Scientist: The target is a Halobacterial output domain-containing protein from the Rhizobium/Agrobacterium group, and the binder is a nanobody.

Target sequence: MINPREQVISCFNERGSVVTIIKAMRKPDPDAVDEAPLTVIYYTVDGYLVELLPDGNFEIVLTREKLTRAK

Starting nanobody: QVQLVESGGGLVQAGGSLRLSCTASGRTSSVFRMAWFRQAPGKEREFLATVDIDFGSTYYMDSVKGRFTISRDKGKNTVYLQMDSLKPEDTAVYYCTALSLARTFNLYWGQGTQVTVSS

Computed backbone of the complex, before any changes:
């Protein structure tokens, strides 16, 4: 099943190991009564929040480890 | 705020099957993804599989792809891990996790359930 609100992105960590990231569009608070817009979040498949950097690469928020897109 | 309870672990012979369950309680409306990890003695925790709660899309590590299946209950409070063709190296404590996004991004862990695969 393909989720139209998700993308899978392959990256490498600083040691050269593959790290798979999910880009997802989600409403931050599903219980909110207002019409808050969907936001984009990035996280590793094993559950670490990731930040998109201005250069198009990524960084794990908790550890500040850099992730480089495979392409 | 989110509690996870795993069940279904036990002792099984190699080649056998087990089905693990994980039930979420508490503030589950913000949970959008659940996953299974495992940890064998003396090893680091290993991510196995994950499922999106709303859409049901899945992702598997190559080591378990084809043998393990993650799925969800229609109510979205319970996920399962169907483990087939079990091998002794699958022996581990299996953990359920949940990702939630409300005001903050959070990862919650269950206490784990032991799976032991004997030859």
């Amino acid at each position: 099943m393909i989720n139209p609100r998700e993308q899978v992105i392959s990256c490498f960590n600083e040691r050269g190991s593959v790290v798979t990231i999910i880009k997802a569009m989600r409403k931050p608070d599903p219980d909110a009564v207002d019409e808050a817009p969907l936001t984009v979040i990035y996280y590793t498949v094993d559950g670490y929040l990731v930040e998109l950097l201005p250069d198009g690469n990524f960084e794990i928020v908790l550890t500040r480890e850099k992730l480089t897109r495979a392409k | 705020q989110v509690q996870l309870v795993e069940s279904g672990g036990g002792l099984v012979q190699a080649g056998g099957s087990l089905r693990l369950s994980c039930t979420a309680s508490g503030r589950t409306s913000s949970v959008f993804r659940m996953a299974w990890f495992r940890q064998a003695p003396g090893k680091e925790r290993e991510f196995l599989a994950t499922v999106d709660i709303d859409f049901g899309s899945t992702y598997y590590m190559d080591s378990v792809k084809g043998r393990f299946t993650i799925s969800r209950d229609k109510g979205k409070n319970t996920v399962y891990l169907q483990m087939d063709s079990l091998k002794p190296e699958d022996t581990a404590v299996y953990y359920c996790t949940a990702l939630s996004l409300a005001r903050t991004f959070n990862l919650y862990w269950g206490q784990g359930t032991q799976v032991t695969v004997s030859s």

What does the site look like?

Colleague: Target strands present E6, T20, R26, I41 and Y43, beside loops carrying acidic D29, D31 and D46. Numbering is sequential along each chain, not an antibody scheme. Every structure and binding change here is computed, and none is confirmed by measurement.

Scientist: Is it true that the nanobody variant F32->H/Y59->S binds about as well as the start?

Colleague: No, it is predicted to bind worse. F32 in CDR1 rests against target R26 and Y43, while Y59 in CDR2 hydrogen-bonds to target T20 and touches V45. The variant has no reliable pose, so lost packing from these large rings is only an inference. The start remains the incumbent.

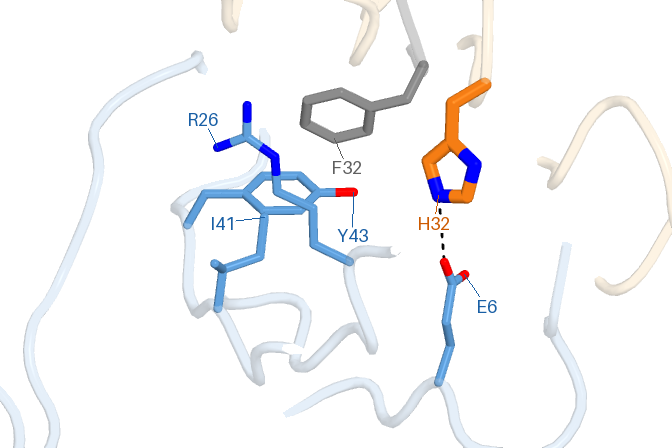
Binder F32->H near target E6, R26, I41 and Y43, with the old side chain gray, the new one orange and target residues blue. These views use one predicted model apiece and draw its polar contacts as dashes; the text counts only contacts that most of the models share.

Scientist: Would L99->H/L107->H hurt the binder's grip?

Colleague: Yes, predicted binding weakens greatly. In CDR3, L99 lies against target Y43 and G47, while L107 grazes target D46 and G47. No dependable pose emerges. Polar histidine may suit this patch poorly, but neither substitution is isolated.

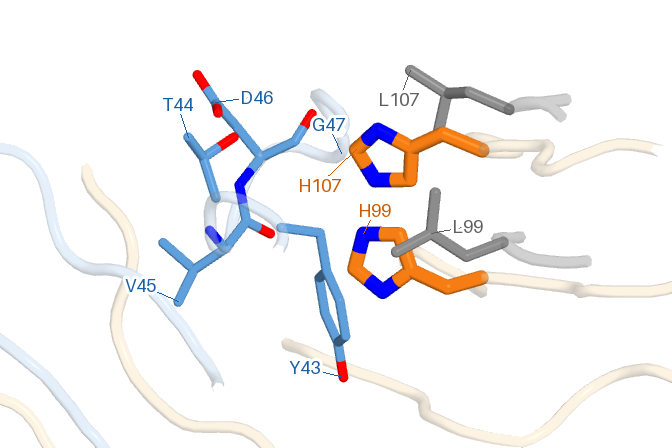
Binder L99->H/L107->H beside target Y43 through G47.

Scientist: In the model, does S29->Y/F55->T tighten or loosen the complex?

Colleague: It loosens the modelled complex. In CDR1, position 29 trades a hydrogen bond to target D31 for packing. In CDR2, F55 covers target N3 and P4, whereas the smaller threonine only brushes N3. Binder R27 also loses its salt bridge to target D29. Any of these losses could contribute.

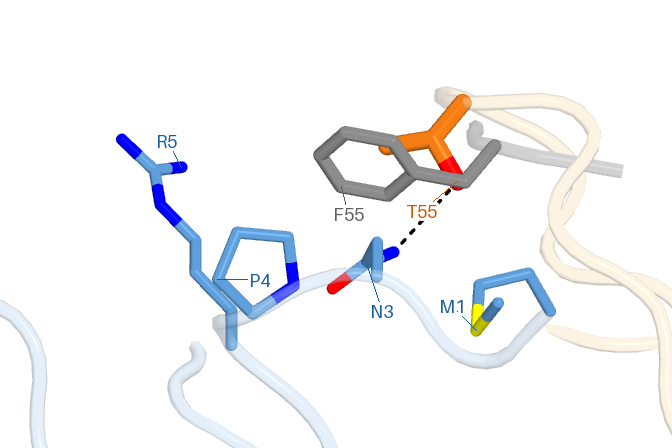
Binder F55->T beside target M1, N3, P4 and R5.

Scientist: D54->S and the incumbent bind about equally: true or false?

Colleague: False; the variant is expected to bind worse. D54 in CDR2 forms a salt bridge with target R26, while neutral serine finds no lasting contact. The charge probably matters, although contacts elsewhere go too, including binder R27's bridge to target D29.

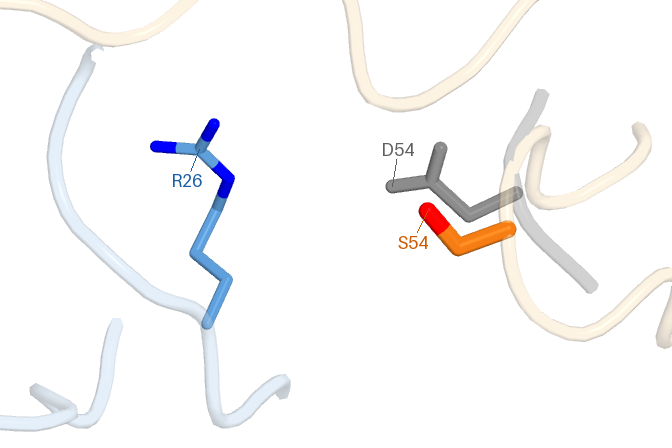
Binder D54->S beside target R26.

Scientist: Would L107->R weaken the hold on the target?

Colleague: No, it is predicted to improve it. Leucine hardly reaches the target's loop, but arginine hydrogen-bonds to its D46 backbone and to Y48, and lies against its G47 and Y48. A longer side chain with hydrogen-bond donors seems to suit this edge. Binder D52 also exchanges a hydrogen bond to target N3 for a salt bridge with target R26. This variant becomes the incumbent.

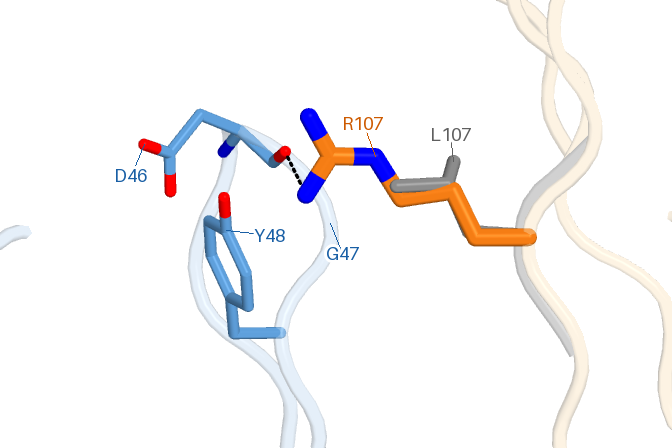
Binder L107->R beside target D46, G47 and Y48.

Scientist: Does F32->Y/L99->P make that complex tighter or looser?

Colleague: Much looser, by prediction. Both original residues touch target Y43, and the variant cannot be placed with confidence. Proline might distort CDR3, and tyrosine adds a hydroxyl to accommodate, but their effects are entangled here.

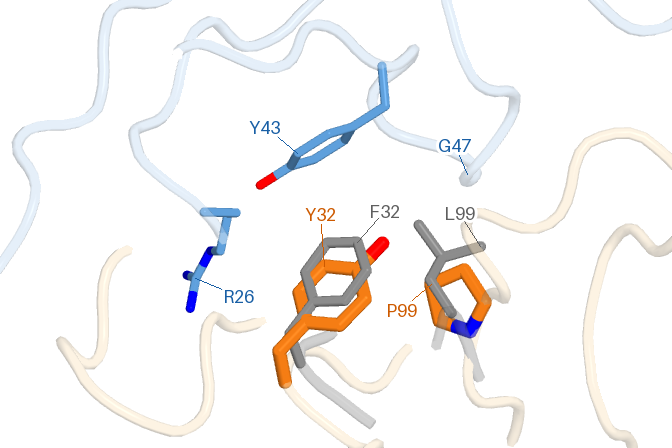
Binder F32->Y/L99->P near target R26, Y43 and G47.

Scientist: Suppose I claim D52->Q/S57->A matches the incumbent.

Colleague: The prediction is weaker binding. In CDR2, glutamine removes a negative charge close to target E6, but sacrifices the salt bridge to target R26. Alanine lacks the hydroxyl through which S57 bonds to that same E6. The lost polar contacts plausibly outweigh any relief from repulsion.

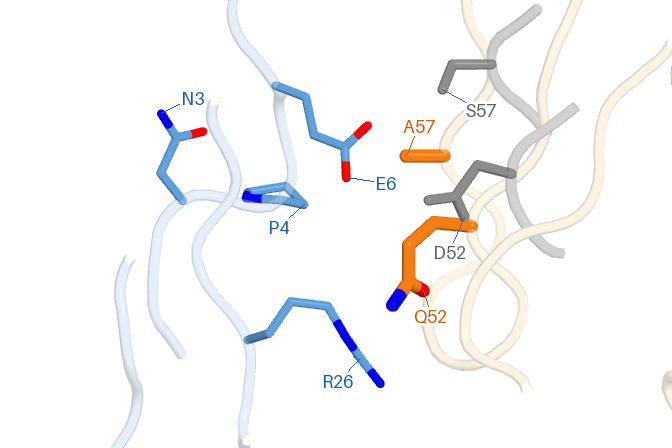
Binder D52->Q/S57->A near target N3, P4, E6 and R26.

Scientist: Would binding suffer with F55->L/R107->L?

Colleague: Yes, severely in the model. Binder position 55 shifts from target N3 to R5. Leucine at 107 still touches target G47 but cannot make arginine's hydrogen bonds. That reversal probably explains part of the drop, given the earlier single substitution there.

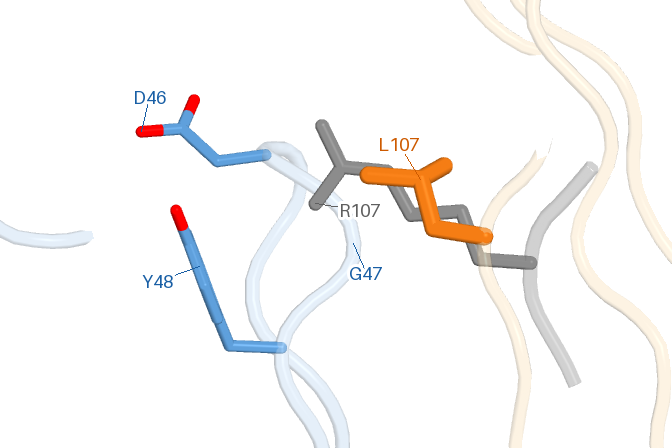
Binder R107->L beside target D46, G47 and Y48.

Scientist: Which way does Y59->R move the complex, tighter or looser?

Colleague: The computed complex is far looser. Arginine keeps contact with target V45 but loses both the hydrogen bond and the packing at target T20. A new backbone hydrogen bond between binder A102 and target P28 does not compensate. Tyrosine's rigid ring and hydroxyl apparently fit this partly nonpolar patch better than a flexible, charged chain.

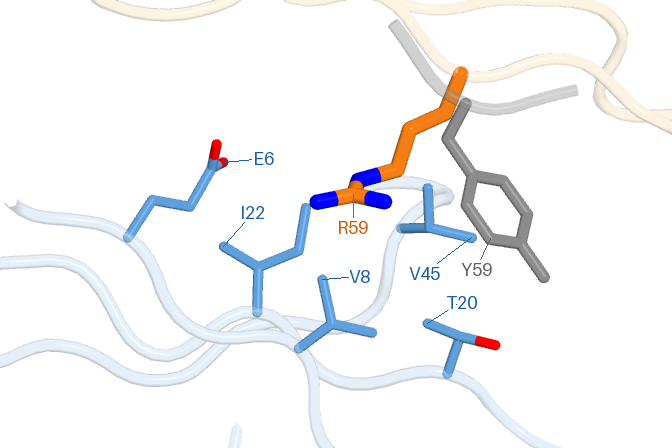
Binder Y59->R near target E6, V8, T20, I22 and V45.

Scientist: True or false: F32->L leaves binding about the same?

Colleague: False; predicted binding is worse. Leucine makes no persistent contact where phenylalanine meets target R26 and Y43. Hydrophobicity alone seems insufficient, perhaps because a flat ring reaches farther and lies well against arginine and tyrosine.

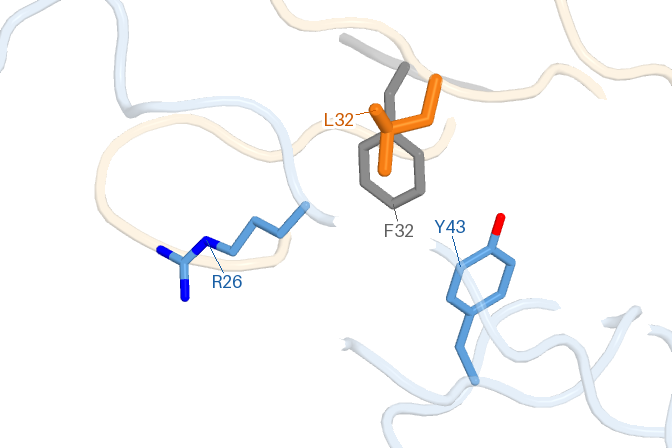
Binder F32->L beside target R26 and Y43.

Scientist: Would R27->G/F32->Y cost the binder any grip?

Colleague: Yes, a large loss is predicted. Glycine removes CDR1's salt bridges to target D29 and D31, and tyrosine keeps target Y43 but loses R26. Binder Y59's hydrogen bond to target T20 also disappears. Lost charge pairing may contribute, though this pair cannot show how much.

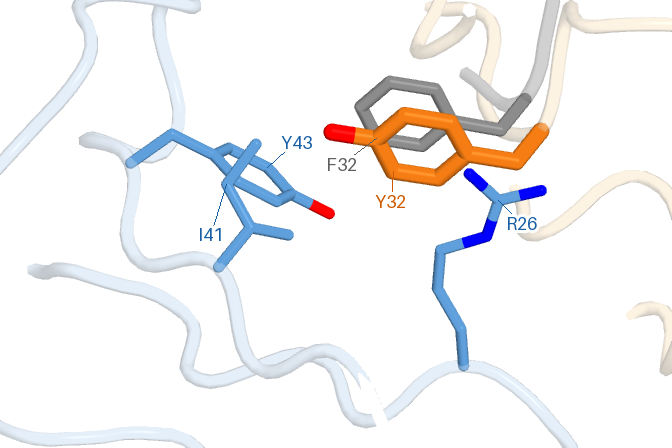
Binder F32->Y near target R26, I41 and Y43.

Scientist: Does F32->Y alone tighten or loosen the complex?

Colleague: It loosens the modelled complex greatly. Tyrosine still lies against target R26 and Y43, and binder S30 gains contact with target P30, so the contacts don't explain it. One possibility is the cost of burying a hydroxyl without a partner.

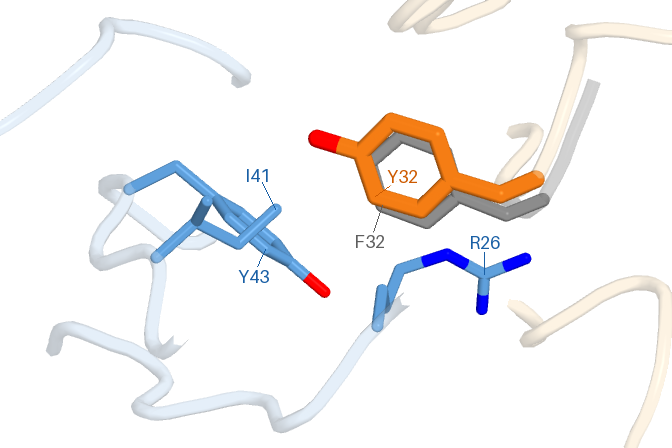
Binder F32->Y with target R26, I41 and Y43.

Scientist: Is it fair to say D54->E/R107->N binds like the incumbent?

Colleague: No, it is computed to bind worse. Glutamate preserves the salt bridge to target R26. The shorter asparagine bonds to the target's G47 backbone in place of arginine's bonds to target D46 and Y48. That suggests position 107 is responsible, without clearing glutamate.

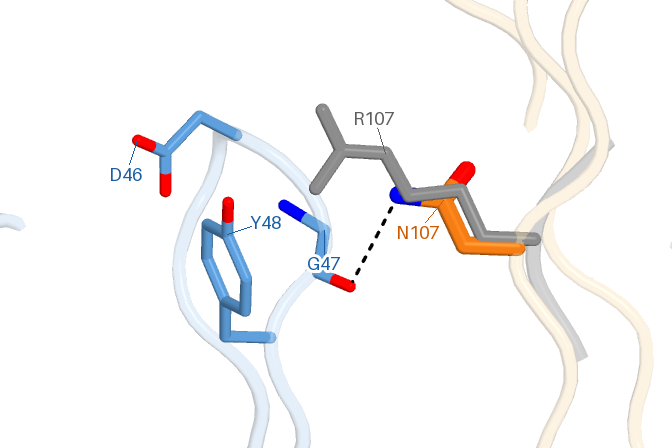
Binder R107->N beside target D46, G47 and Y48.

Scientist: Would R27->S/R33->K hurt binding?

Colleague: Yes, binding is expected to weaken. Serine gives up the bridges to target D29 and D31. At CDR1 position 33, lysine retains the salt bridge with target E6 and the packing against target Y43, but loses arginine's hydrogen bond to that tyrosine. Either substitution could be costly.

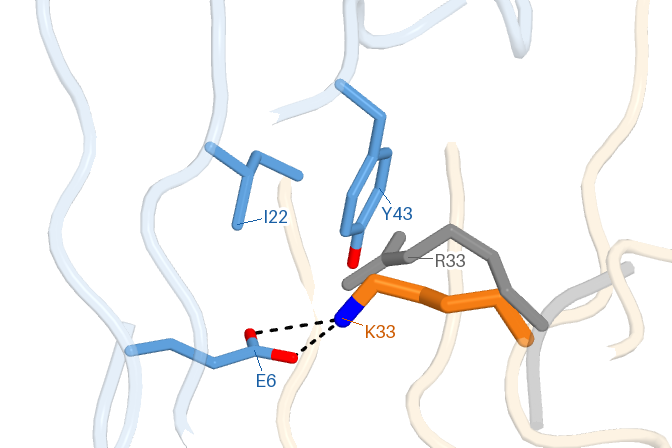
Binder R33->K near target E6, I22 and Y43.

Scientist: With F32->L/A102->L, is the complex tighter or looser?

Colleague: Looser in the model. Binder L32 again loses target R26 and Y43. In CDR3, alanine 102 skims target D29, and leucine merely skims D29 and D31, acidic residues that offer little to a greasy side chain. The result resembles F32->L alone.

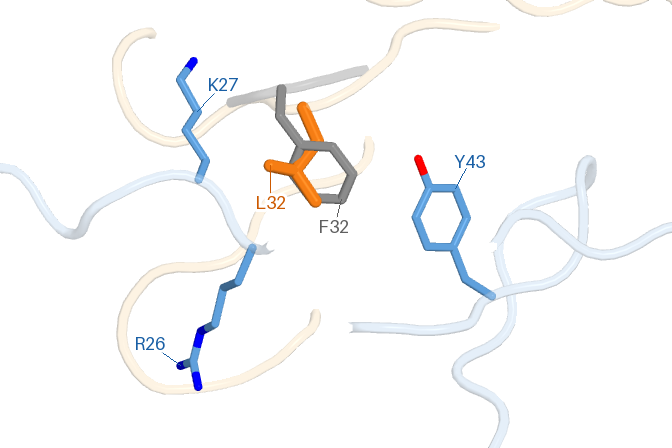
Binder F32->L near target R26, K27 and Y43.

Scientist: A102->G/R103->P and the incumbent bind about equally: true or false?

Colleague: False; the variant is predicted to bind better and becomes the incumbent. Both old CDR3 residues only graze target D29. Glycine lightly touches target P28, D29 and P30, while proline settles against P28 and D29. A flexible glycine beside a rigid proline may shape the turn to this loop, but neither earns the credit alone.

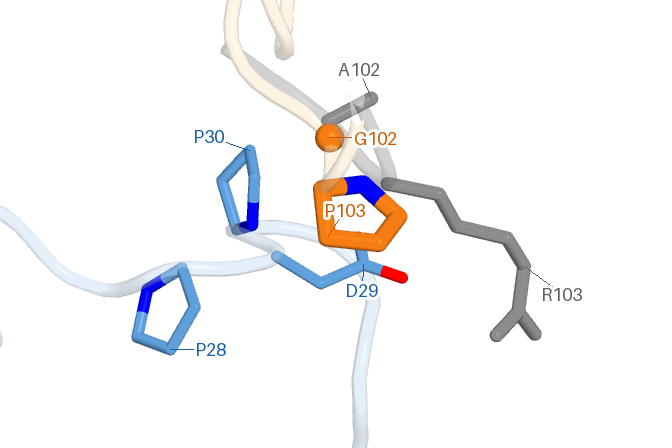
Binder A102->G/R103->P beside target P28, D29 and P30.

Scientist: Which design is best overall?

Colleague: The one carrying A102->G/R103->P/L107->R. It is predicted to bind far better than the start, with moderate confidence in its modelled interface.

Final sequence: QVQLVESGGGLVQAGGSLRLSCTASGRTSSVFRMAWFRQAPGKEREFLATVDIDFGSTYYMDSVKGRFTISRDKGKNTVYLQMDSLKPEDTAVYYCTALSLGPTFNRYWGQGTQVTVSS

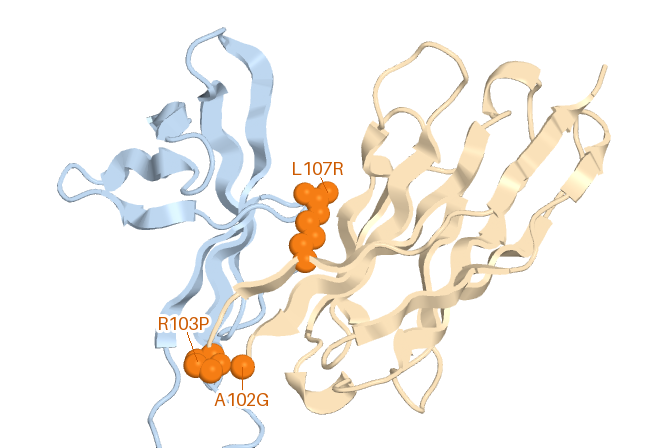
The whole final complex, with the target pale blue, the binder pale orange and side chains differing from the start as orange spheres.

Scientist: So what does this target want from a binder?

Colleague: The predictions favor nonpolar packing around target Y43 from binder F32, L99 and F105, though F105 is never varied. Around that they favor complementary charges: binder R27 against target D29 and D31, binder R33 against target E6, and binder D52 and D54 against target R26. They also favor tyrosine at 59 for target T20, arginine at 107 for the target's D46 backbone and Y48, and glycine-proline at 102 and 103 along the target's P28 loop.

Single substitutions argue against leucine or tyrosine at binder position 32, serine at 54 and arginine at 59. Paired ones argue, less directly, against histidine or proline at 99 and against giving up the charges at 27 and 52.